# Around an exposed tryptophan: designing a binder for RimM

A tryptophan sits where a strand gives way to a helix, its broad nonpolar face flanked by acidic and tyrosine side chains. That mix of grease and charge defines this site on the ribosome maturation factor RimM from Candidatus Kinetoplastibacterium, a protein that helps assemble the small ribosomal subunit. The binder is an 89-residue minibinder.

Target sequence: MFDNSVPSDLIELAKVVSSYGVRGSLKVYPYSDNKETLLSVFDWWLSFCNCQAKQCQCNPIYKHYEITSSKNYNNFVIVNILGINTREESDKLRNSRIYVSRSLFPKPQEDEYYWVDLIGCKLYGISNCDSIFLGTVTDIFENGAHPILRVLNTNEDKHKEILIPFVKFYIDRIDLLNHEIFTSWSLEY

Starting binder sequence: NEAKRIRRELIRLIISNRFPEQIFFEFMRDNGLLKKKEEGGRITQEANIPSPEDIEEQLMQFSEDQLKQLLEIVRRKMAEKGKKKAESV

Co-folded model of the target and the binder:
């Protein structure tokens, strides 16, 4: 009959910039270095939002599309979608936002993590056989040498912020199943 | 030339004391020198702390005025640490 239930774990990865050619191809701009997901996953969800508000908090309507091919093209990805065979059809998808279910992301390589998996993790410090809650990962930065986790603890009157290098020298263990990270960083500073 | 001299001094201070990594990162963030990772992106965990060469590359992103400001902050914090140590006898 019907039922295109929308996955609860959609991650926005890209947007449709324009049609490409006359046979319905689309030119897609990826937001991040995670092009591998766009090139390897063929179940995409697209939504339209023409909101010009700074917050852009529209209630999106997601439509499922099956990707028949995708390939690198400079800073873009060129895609074909099942059932979209003309420029007029592909033009209707211009400015769509592109989502992929997190469950379909490729398995990360050793020592590689997805941003979405690290955000929200609880950071614990380890000192003298004790475990101390330091805060929650709210952001990730990079400085050209290594990633830096921003950890914020809002349990006190004054917010405490920790900027911790995401390196094995400081990070003792990462437990993604329990959303926990353990470190010996900054306990002695 | 002045910038190069200051970068060399900052590298020496950071490496020899491991001070002040938190202040260094806060300074970078406050001056728009940290790039926020995108939601869909991937993060590679490095094995070791930055080398002197890595730190120099980061400092190349700073203007001379920023380098001077950072150097003063680091020196002030080190002077405060030195006074605390002397008073704890």
């Amino acid at each position: 009959m019907f039922d295109n239930s929308v996955p609860s774990d959609l991650i926005e990865l890209a947007k449709v910039v324009s049609s490409y050619g006359v046979r319905g191809s689309l030119k897609v701009y990826p937001y991040s270095d995670n092009k591998e997901t766009l090139l390897s996953v063929f179940d995409w969800w697209l939504s339209f939002c023409n909101c010009q508000a700074k917050q852009c908090q529209c209630n999106p309507i997601y439509k499922h599309y099956e990707i028949t091919s995708s390939k690198n093209y400079n800073n873009f990805v060129i895609v074909n979608i099942l059932g979209i065979n003309t420029r007029e059809e592909s033009d209707k998808l211009r400015n769509s936002r592109i989502y992929v279910s997190r469950s379909l992301f490729p398995k990360p390589q050793e020592d590689e993590y997805y941003w979405v998996d690290l955000i929200g993790c609880k950071l614990y410090g380890i000192s003298n056989c004790d475990s101390i809650f330091l805060g929650t990962v709210t952001d990730i930065f990079e400085n050209g040498a290594h990633p830096i986790l921003r950890v914020l603890n809002t349990n006190e009157d004054k917010h405490k912020e920790i900027l911790i290098p995401f390196v094995k020298f400081y990070i003792d263990r990462i437990d993604l199943l329990n959303h926990e990270i353990f470190t010996s960083w900054s306990l002695e500073y | 030339n002045e910038a190069k001299r200051i970068r060399r001094e900052l590298i020496r201070l950071i490496i020899s004391n491991r001070f002040p990594e938190q202040i260094f990162f806060e300074f970078m963030r406050d001056n728009g020198l940290l790039k926020k990772k995108e939601e869909g992106g991937r993060i590679t965990q490095e094995a070791n702390i930055p080398s002197p060469e890595d730190i120099e590359e980061q400092l190349m992103q700073f203007s001379e005025d920023q380098l001077k400001q950072l150097l003063e902050i680091v020196r002030r914090k080190m002077a405060e640490k030195g006074k605390k140590k002397a008073e704890s006898v």

The tryptophan is W115 of the target. Binder strand 1 runs beside it, helix 2 lies near target residues E161 to Y170, and loops join the two regions. Every structure and every change in binding described here is a computed prediction; none has been measured.

## Beside the tryptophan

What happens when two quite different positions gain nonpolar bulk, in the mutant E21M/G41L? Binder E21, on helix 2, hydrogen-bonds to target Y170 and packs against W185. G41, on strand 1, pairs backbone to backbone with W115. The prediction shows no clear change, so the starting design remains the baseline. M21 now lies against P165 and Y170, while L41 keeps the W115 pairing and touches D33. The strand probably tolerates the added size because its backbone pairing survives.

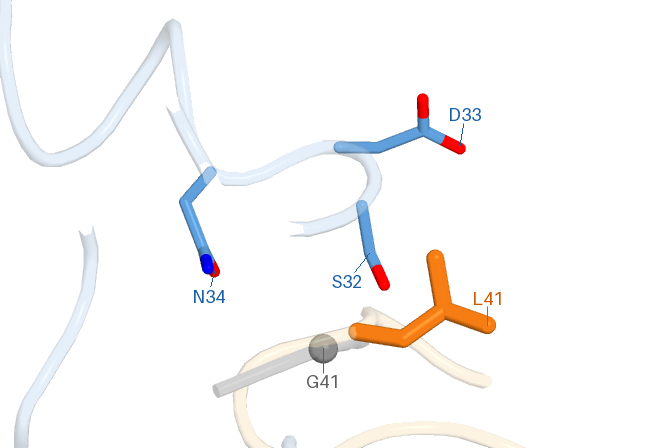
Close-up of G41→L near target residues S32, D33 and N34, with the old side chain gray, the new one orange and the target blue. Throughout, dashed lines are the polar contacts of just the one model drawn; the description keeps to bonds found in a majority of the models.

Can the binder's charged contacts be trimmed, as in M28V/K36R/E38L/R42S? M28 packs on target N143, K36 forms a salt bridge with D139, and E38 rests on S32. R42 does the most: it bridges E36 and E112, packs along Y114 and hydrogen-bonds with D33. The mutant is predicted to impair binding severely, and the baseline stays. The model gives no trustworthy placement for the new side chains, so their contacts can't be read. Serine is too short and neutral to replace arginine's charge, a likely cost, though four edits came together.

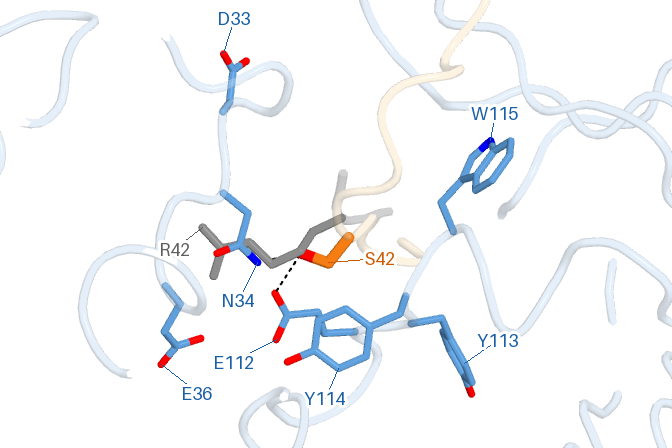
Close-up of R42→S with target residues D33, N34, E36, E112, Y113, Y114 and W115.

## The loop along K168

What does a smaller, more flexible residue do here, next to a new charge, in E46G/A47E/D54G? Binder E46 packs on target H146 and pairs through its backbone with K168. A47 pairs the same way with F169, and D54 hardly meets the target. This mutant comes out ahead in the prediction and becomes the baseline. G46 now pairs with both F166 and K168; E47 bridges K168 but sits near the like-charged D111; G54 makes no lasting contact. The extra backbone pairing may help, but nothing separates the three edits.

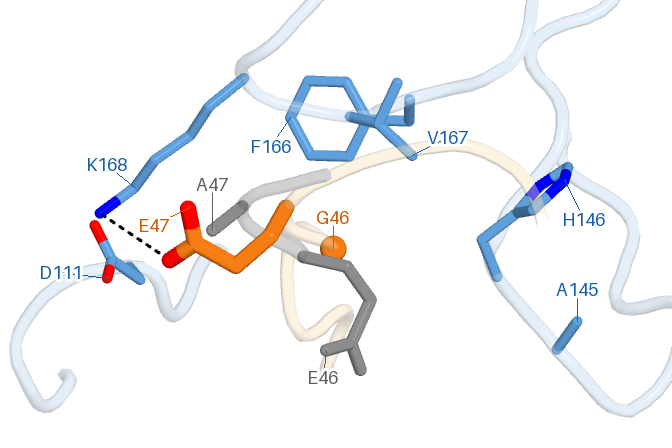
Close-up of E46→G and A47→E with target residues D111, A145, H146, F166, V167 and K168.

## Strand 1 and its neighbors

Can a charge sit at position 43, in E26Q/R29K/I43E/E47D? Binder I43 packs among target W115, L118, I140, P147 and F166. E26 lies near the like-charged E161, R29 bridges E161, and E47 bridges K168. The mutant is predicted to weaken binding, so the baseline holds. E43 keeps its backbone pairing with Y113 but packs only on P147. Q26 hydrogen-bonds to E161, K29 keeps its salt bridge, and D47 loses its pairing with F169. A charge among nonpolar side chains is the likeliest cost, though not an isolated one.

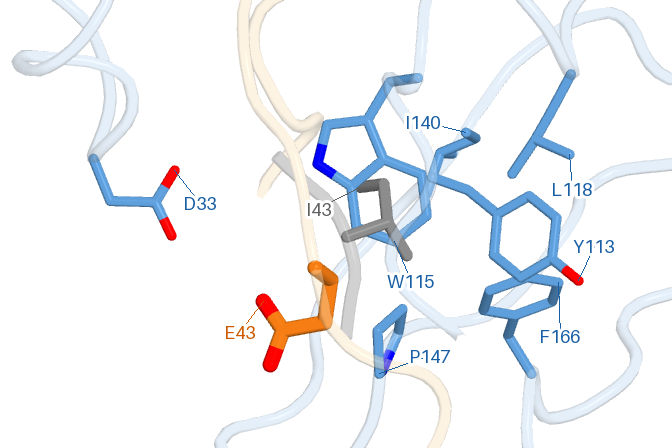
Close-up of I43→E with target residues D33, Y113, W115, L118, I140, P147 and F166.

Would an aromatic ring suit that position, in E39H/I43Y? E39 packs on target I11 and W115, and I43 fills the same nonpolar pocket as before. The predicted effect is negative, and the baseline is unchanged. Y43 still touches W115, I140 and P147 but loses L118 and F166. H39 hydrogen-bonds to the backbone of E12 and packs on Y31. Tyrosine's larger, partly polar side chain probably fits this pocket less well than isoleucine.

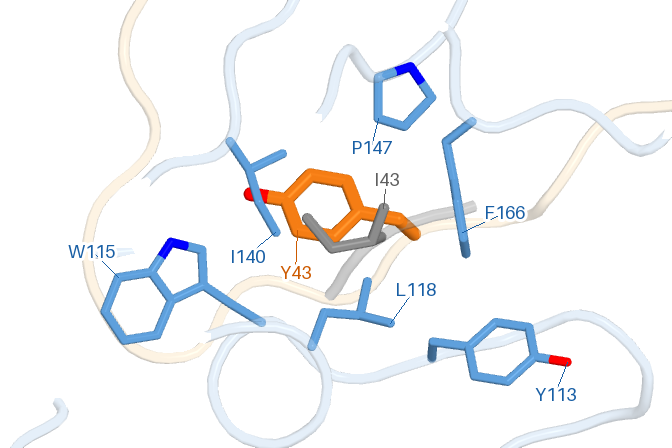
Close-up of I43→Y with target residues Y113, W115, L118, I140, P147 and F166.

What if a positive charge appears at 41 as one disappears at 42, in G41R/R42M/E47D? G41 pairs with W115, R42 bridges target E36 and E112, and E47 bridges K168. The mutant is computed to be strongly unfavorable and is set aside. R41 gains a salt bridge with D33, and D47 keeps the one with K168. M42 packs on P108, E112, Y113 and Y114, yet as a neutral side chain it cannot balance the two acids, which may explain the drop.

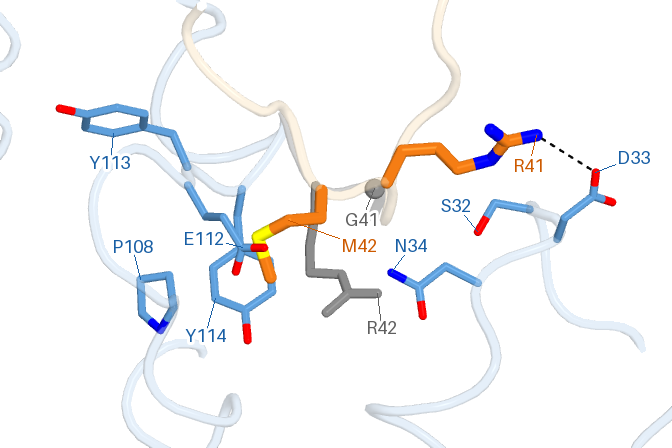
Close-up of R42→M and G41→R with target residues S32, D33, N34, P108, E112, Y113 and Y114.

Does more nonpolar surface help when it is spread out, in Q22W/E39L/T44M? Q22 hydrogen-bonds to the backbone of target E161 and L163, E39 packs on I11 and W115, and T44 makes only marginal contact. The mutant comes out behind in the prediction, leaving the baseline in place. W22 packs on L163 and W185 but loses both hydrogen bonds. L39 reaches I11, E12 and W115, and M44 touches D111 and E112. The lost polar contacts at 22 are a plausible cost, though the edits aren't separated.

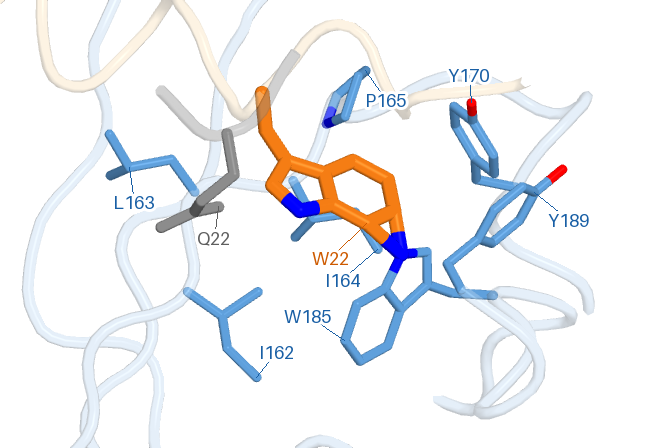
Close-up of Q22→W with target residues I162, L163, I164, P165, Y170, W185 and Y189.

## The loop facing Y170

What follows from F19G/I49P, which removes one ring and adds another? F19, on helix 2, has no lasting contact with the target, while I49 packs on P165 and Y170. The mutant is predicted to improve binding and becomes the new baseline. P49 lies against F169 and Y170, and G19 only grazes Y189. Proline's nonpolar ring may suit these aromatic neighbors, but the contacts are exchanged more than increased, so they explain the gain only partly.

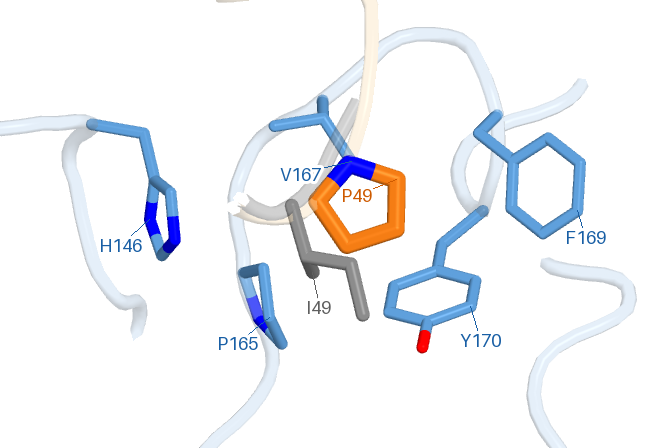
Close-up of I49→P with target residues H146, P165, V167, F169 and Y170.

## Charges on strand 1 and helix 2

Can tyrosine stand in for the strand's arginine, in R29K/R42Y? R29 bridges target E161 and packs on F141; R42 bridges E36 and E112 and packs on Y114. Predicted binding is essentially level, so the baseline is kept. K29 retains both of its main contacts. Y42 gives up the salt bridges but packs on D33, N34 and Y114 and hydrogen-bonds to N34. Its ring and polar group may offset the lost charge.

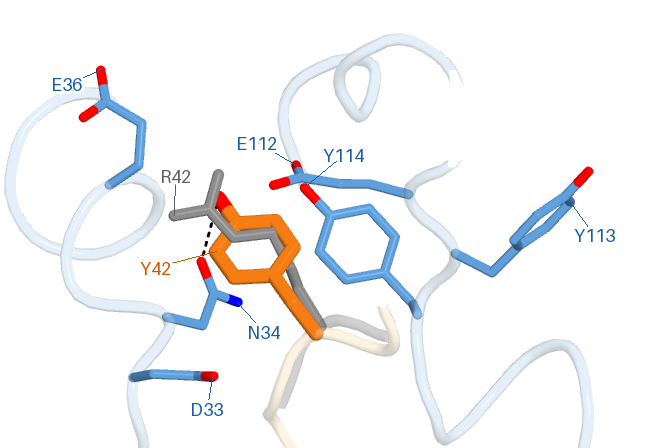
Close-up of R42→Y with target residues D33, N34, E36, E112, Y113 and Y114.

How do a larger residue at one site and a smaller one at another balance, in E26Y/L34A? E26 packs on target L163 but sits near the like-charged E161. L34 packs on F141, N143 and I148. The prediction finds no clear difference, and the baseline stays. Y26 hydrogen-bonds to E161 and still packs on L163, while A34 touches only N143. A gain at 26 may be hiding a loss at 34; this pair can't settle it.

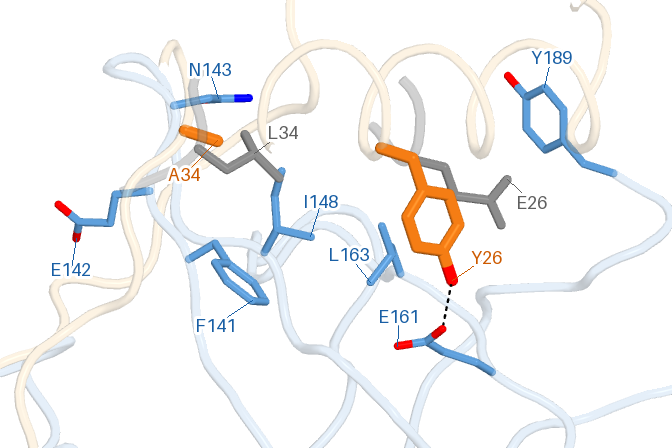
Close-up of L34→A and E26→Y with target residues F141, E142, N143, I148, E161, L163 and Y189.

What if three acids are removed, in E26A/E39V/G41S/E47A? E26 sits near target E161; E39 packs on W115; G41 pairs with W115; E47 bridges K168 but lies near D111. The mutant is predicted to strengthen binding, and it is the new baseline. A26 barely meets L163. V39 packs on Y31 and W115, and its backbone hydrogen-bonds to S32. S41 and A47 keep their backbone pairings, though the K168 bridge is gone. Less repulsion between acids is a reasonable explanation, shared among four edits.

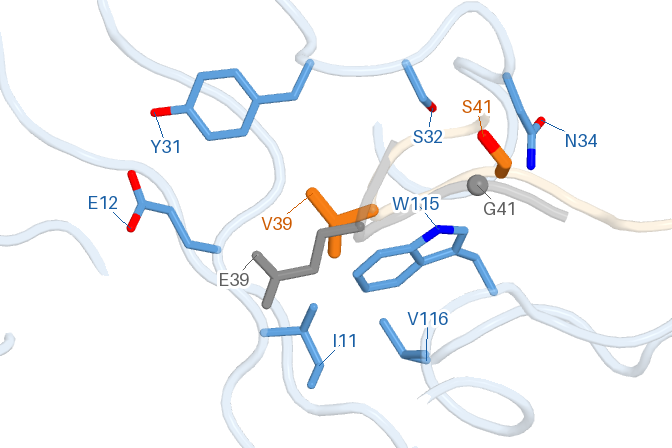
Close-up of E39→V and G41→S with target residues I11, E12, Y31, S32, N34, W115 and V116.

## The lysine loop

Does reversing charge matter here, in K35E/E38R? K35 bridges target D33 and pairs through its backbone with E142; E38 has only glancing contacts. The mutant is predicted to bind about as well, and the baseline stands. E35 now faces two like charges, D33 and E142, but keeps the backbone pairing, while R38 packs on Y31. That surviving pairing may cushion the reversal.

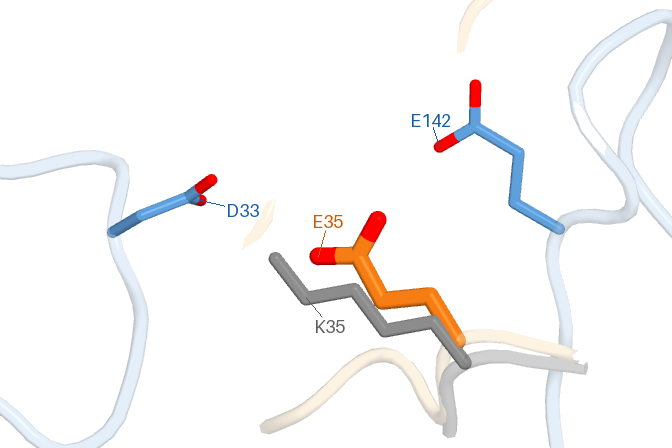
Close-up of K35→E with target residues D33 and E142.

Can this loop turn nonpolar, in K37F/G40I? K37 bridges target E142, packs on I140 and F141, and pairs through its backbone with I140 and W115. G40's backbone hydrogen-bonds to N34. The predicted effect is strongly negative, and the baseline remains. The binder shifts in the model: F37 touches only Y31, while I40 packs on N34, P108, E112, Y113 and Y114. Phenylalanine can't replace lysine's charge, a likely part of the loss, but the edits share the blame.

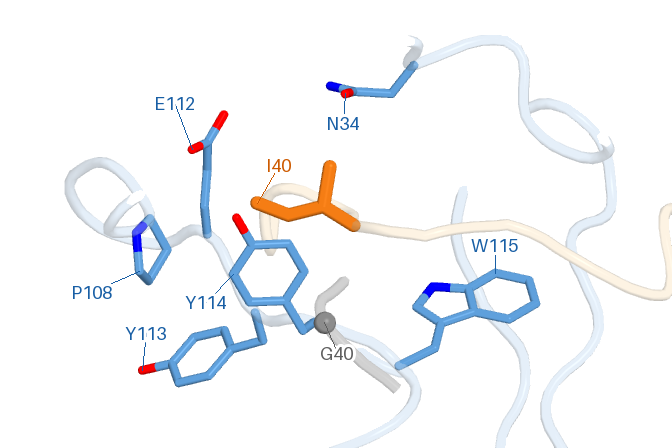
Close-up of G40→I, with the old binder laid onto the new pose, beside target residues N34, P108, E112, Y113, Y114 and W115.

## Helix 2, helix 3 and the strand between

What do a proline in helix 2 and a ring in helix 3 do, in E21P/Q58Y? E21 only brushes target P165, Y170 and W185; Q58 hydrogen-bonds to the backbone of N143. The mutant is predicted to impair binding greatly, so it goes no further. Y58 packs on N143, A145 and H146 and hydrogen-bonds to H146. P21 packs on Y189, but nearby R18 loses its contacts with W185, L187 and the backbone of S186. Since proline fits poorly within helices, it may disturb R18, though this is not isolated.

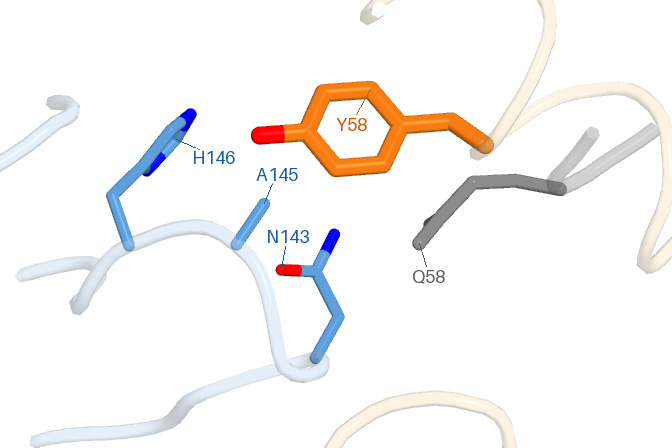
Close-up of Q58→Y with target residues N143, A145 and H146.

Is nonpolar packing enough at 42, in E21D/V39H/R42L? E21 has slight contacts, V39 packs on target Y31 and W115, and R42 bridges E36 and E112 while hydrogen-bonding to Y114. The mutant falls far behind in the prediction, and the baseline is retained. D21 hydrogen-bonds to Y170, H39 keeps only W115, and L42 packs on N34, E112 and Y114. Leucine leaves the acids without a positive partner, a probable contributor among three edits.

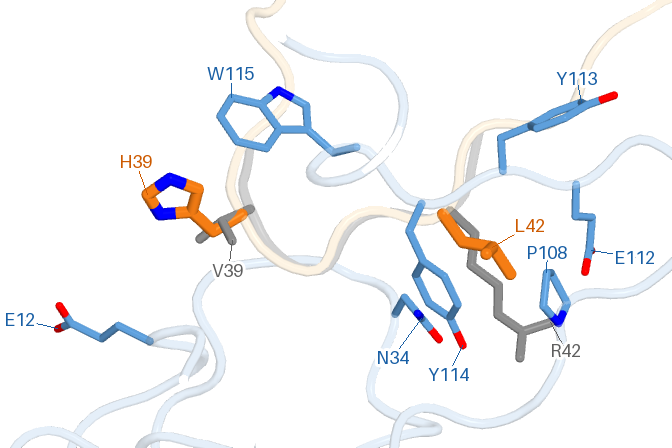
Close-up of R42→L and V39→H with target residues E12, N34, P108, E112, Y113, Y114 and W115.

How much does a broad set of side-chain swaps matter, in F25W/Q45E/A47V/Q58H? F25 packs on target I148, L163 and P165; Q45 and A47 pair through their backbones with D111 and F169; Q58 hydrogen-bonds to the backbone of N143. Predicted binding is nearly unchanged, and so is the baseline. W25 adds H146, E45 bridges K168 but sits near D111, V47 keeps its pairing, and H58 loses its hydrogen bond. Small gains and losses may cancel.

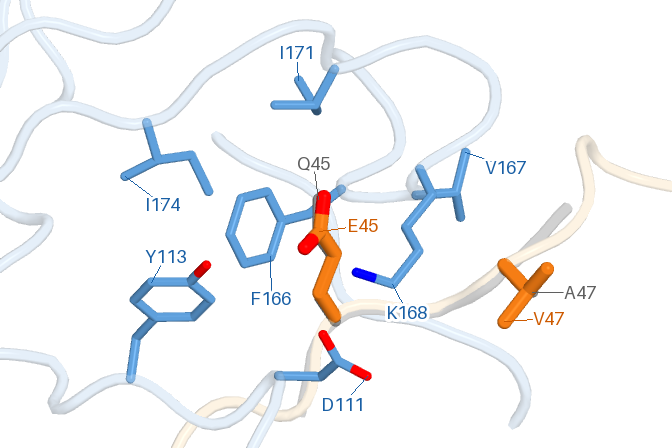
Close-up of Q45→E and A47→V with target residues D111, Y113, F166, V167, K168, I171 and I174.

What remains when helix 2 gives up both arginines, in R18L/F25L/R29K? R18 packs on target W185, L187 and Y189 and hydrogen-bonds to the backbone of S186. F25 packs on I148, L163 and P165, and R29 bridges E161. The mutant is computed to be highly unfavorable, and the baseline stands. L25 touches the same residues as before, and K29 keeps its bridge, but L18 has no lasting contact. Losing R18's long, polar reach is the likeliest reason, though not a proven one.

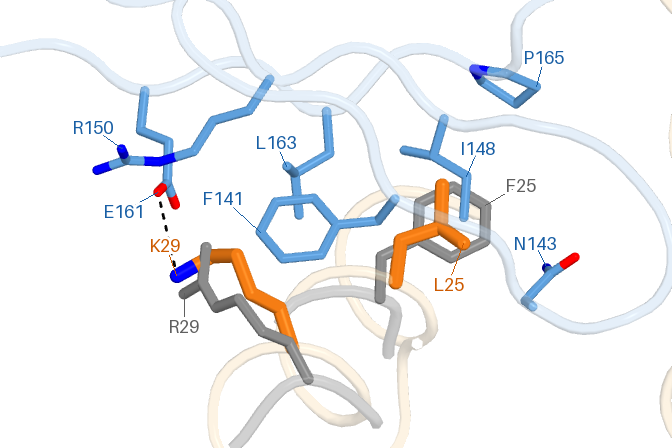
Close-up of R29→K and F25→L with target residues F141, N143, I148, R150, E161, L163 and P165.

## The whole interface

The best design overall is the baseline set by E26A/E39V/G41S/E47A. Relative to the start it carries F19G, E26A, E39V, G41S, E46G, I49P and D54G, with position 47 back to alanine. It is predicted to bind far better than the starting design.

Final binder sequence: NEAKRIRRELIRLIISNRGPEQIFFAFMRDNGLLKKKEVGSRITQGANPPSPEGIEEQLMQFSEDQLKQLLEIVRRKMAEKGKKKAESV

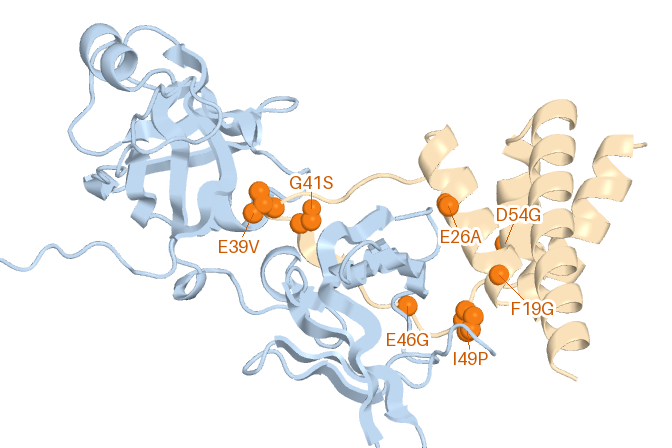
The whole final complex, with the target pale blue, the binder pale orange and the side chains that differ from the start as orange spheres.

## What this target wants from a binder

The predictions favor a nonpolar, isoleucine-sized side chain at 43, among W115, L118, I140, P147 and F166; glutamate and tyrosine there both accompany losses. Position 42 wants arginine for E36 and E112. Tyrosine appears tolerable, whereas serine, methionine and leucine all came in mutants that fell far behind.

On helix 2, a long polar side chain at 18 seems valuable for reaching the S186 backbone and W185. Position 29 wants a positive charge for E161, and lysine keeps that bridge. A large nonpolar residue suits 25. Alanine at 26 avoids placing an acid beside E161. In the loops, lysine at 37 answers E142, valine at 39 suits Y31 and W115, and proline at 49 lies well against F169 and Y170; these last three preferences rest on combined edits.

Backbone pairing with W115, Y113, D111 and F169 holds the strand and its following loop in place, so small residues at 41, 46 and 47 are a sensible choice. What to avoid is a charge in the nonpolar pocket, a neutral aliphatic residue facing the acids, and proline within helix 2, the last on the evidence of a single paired mutant.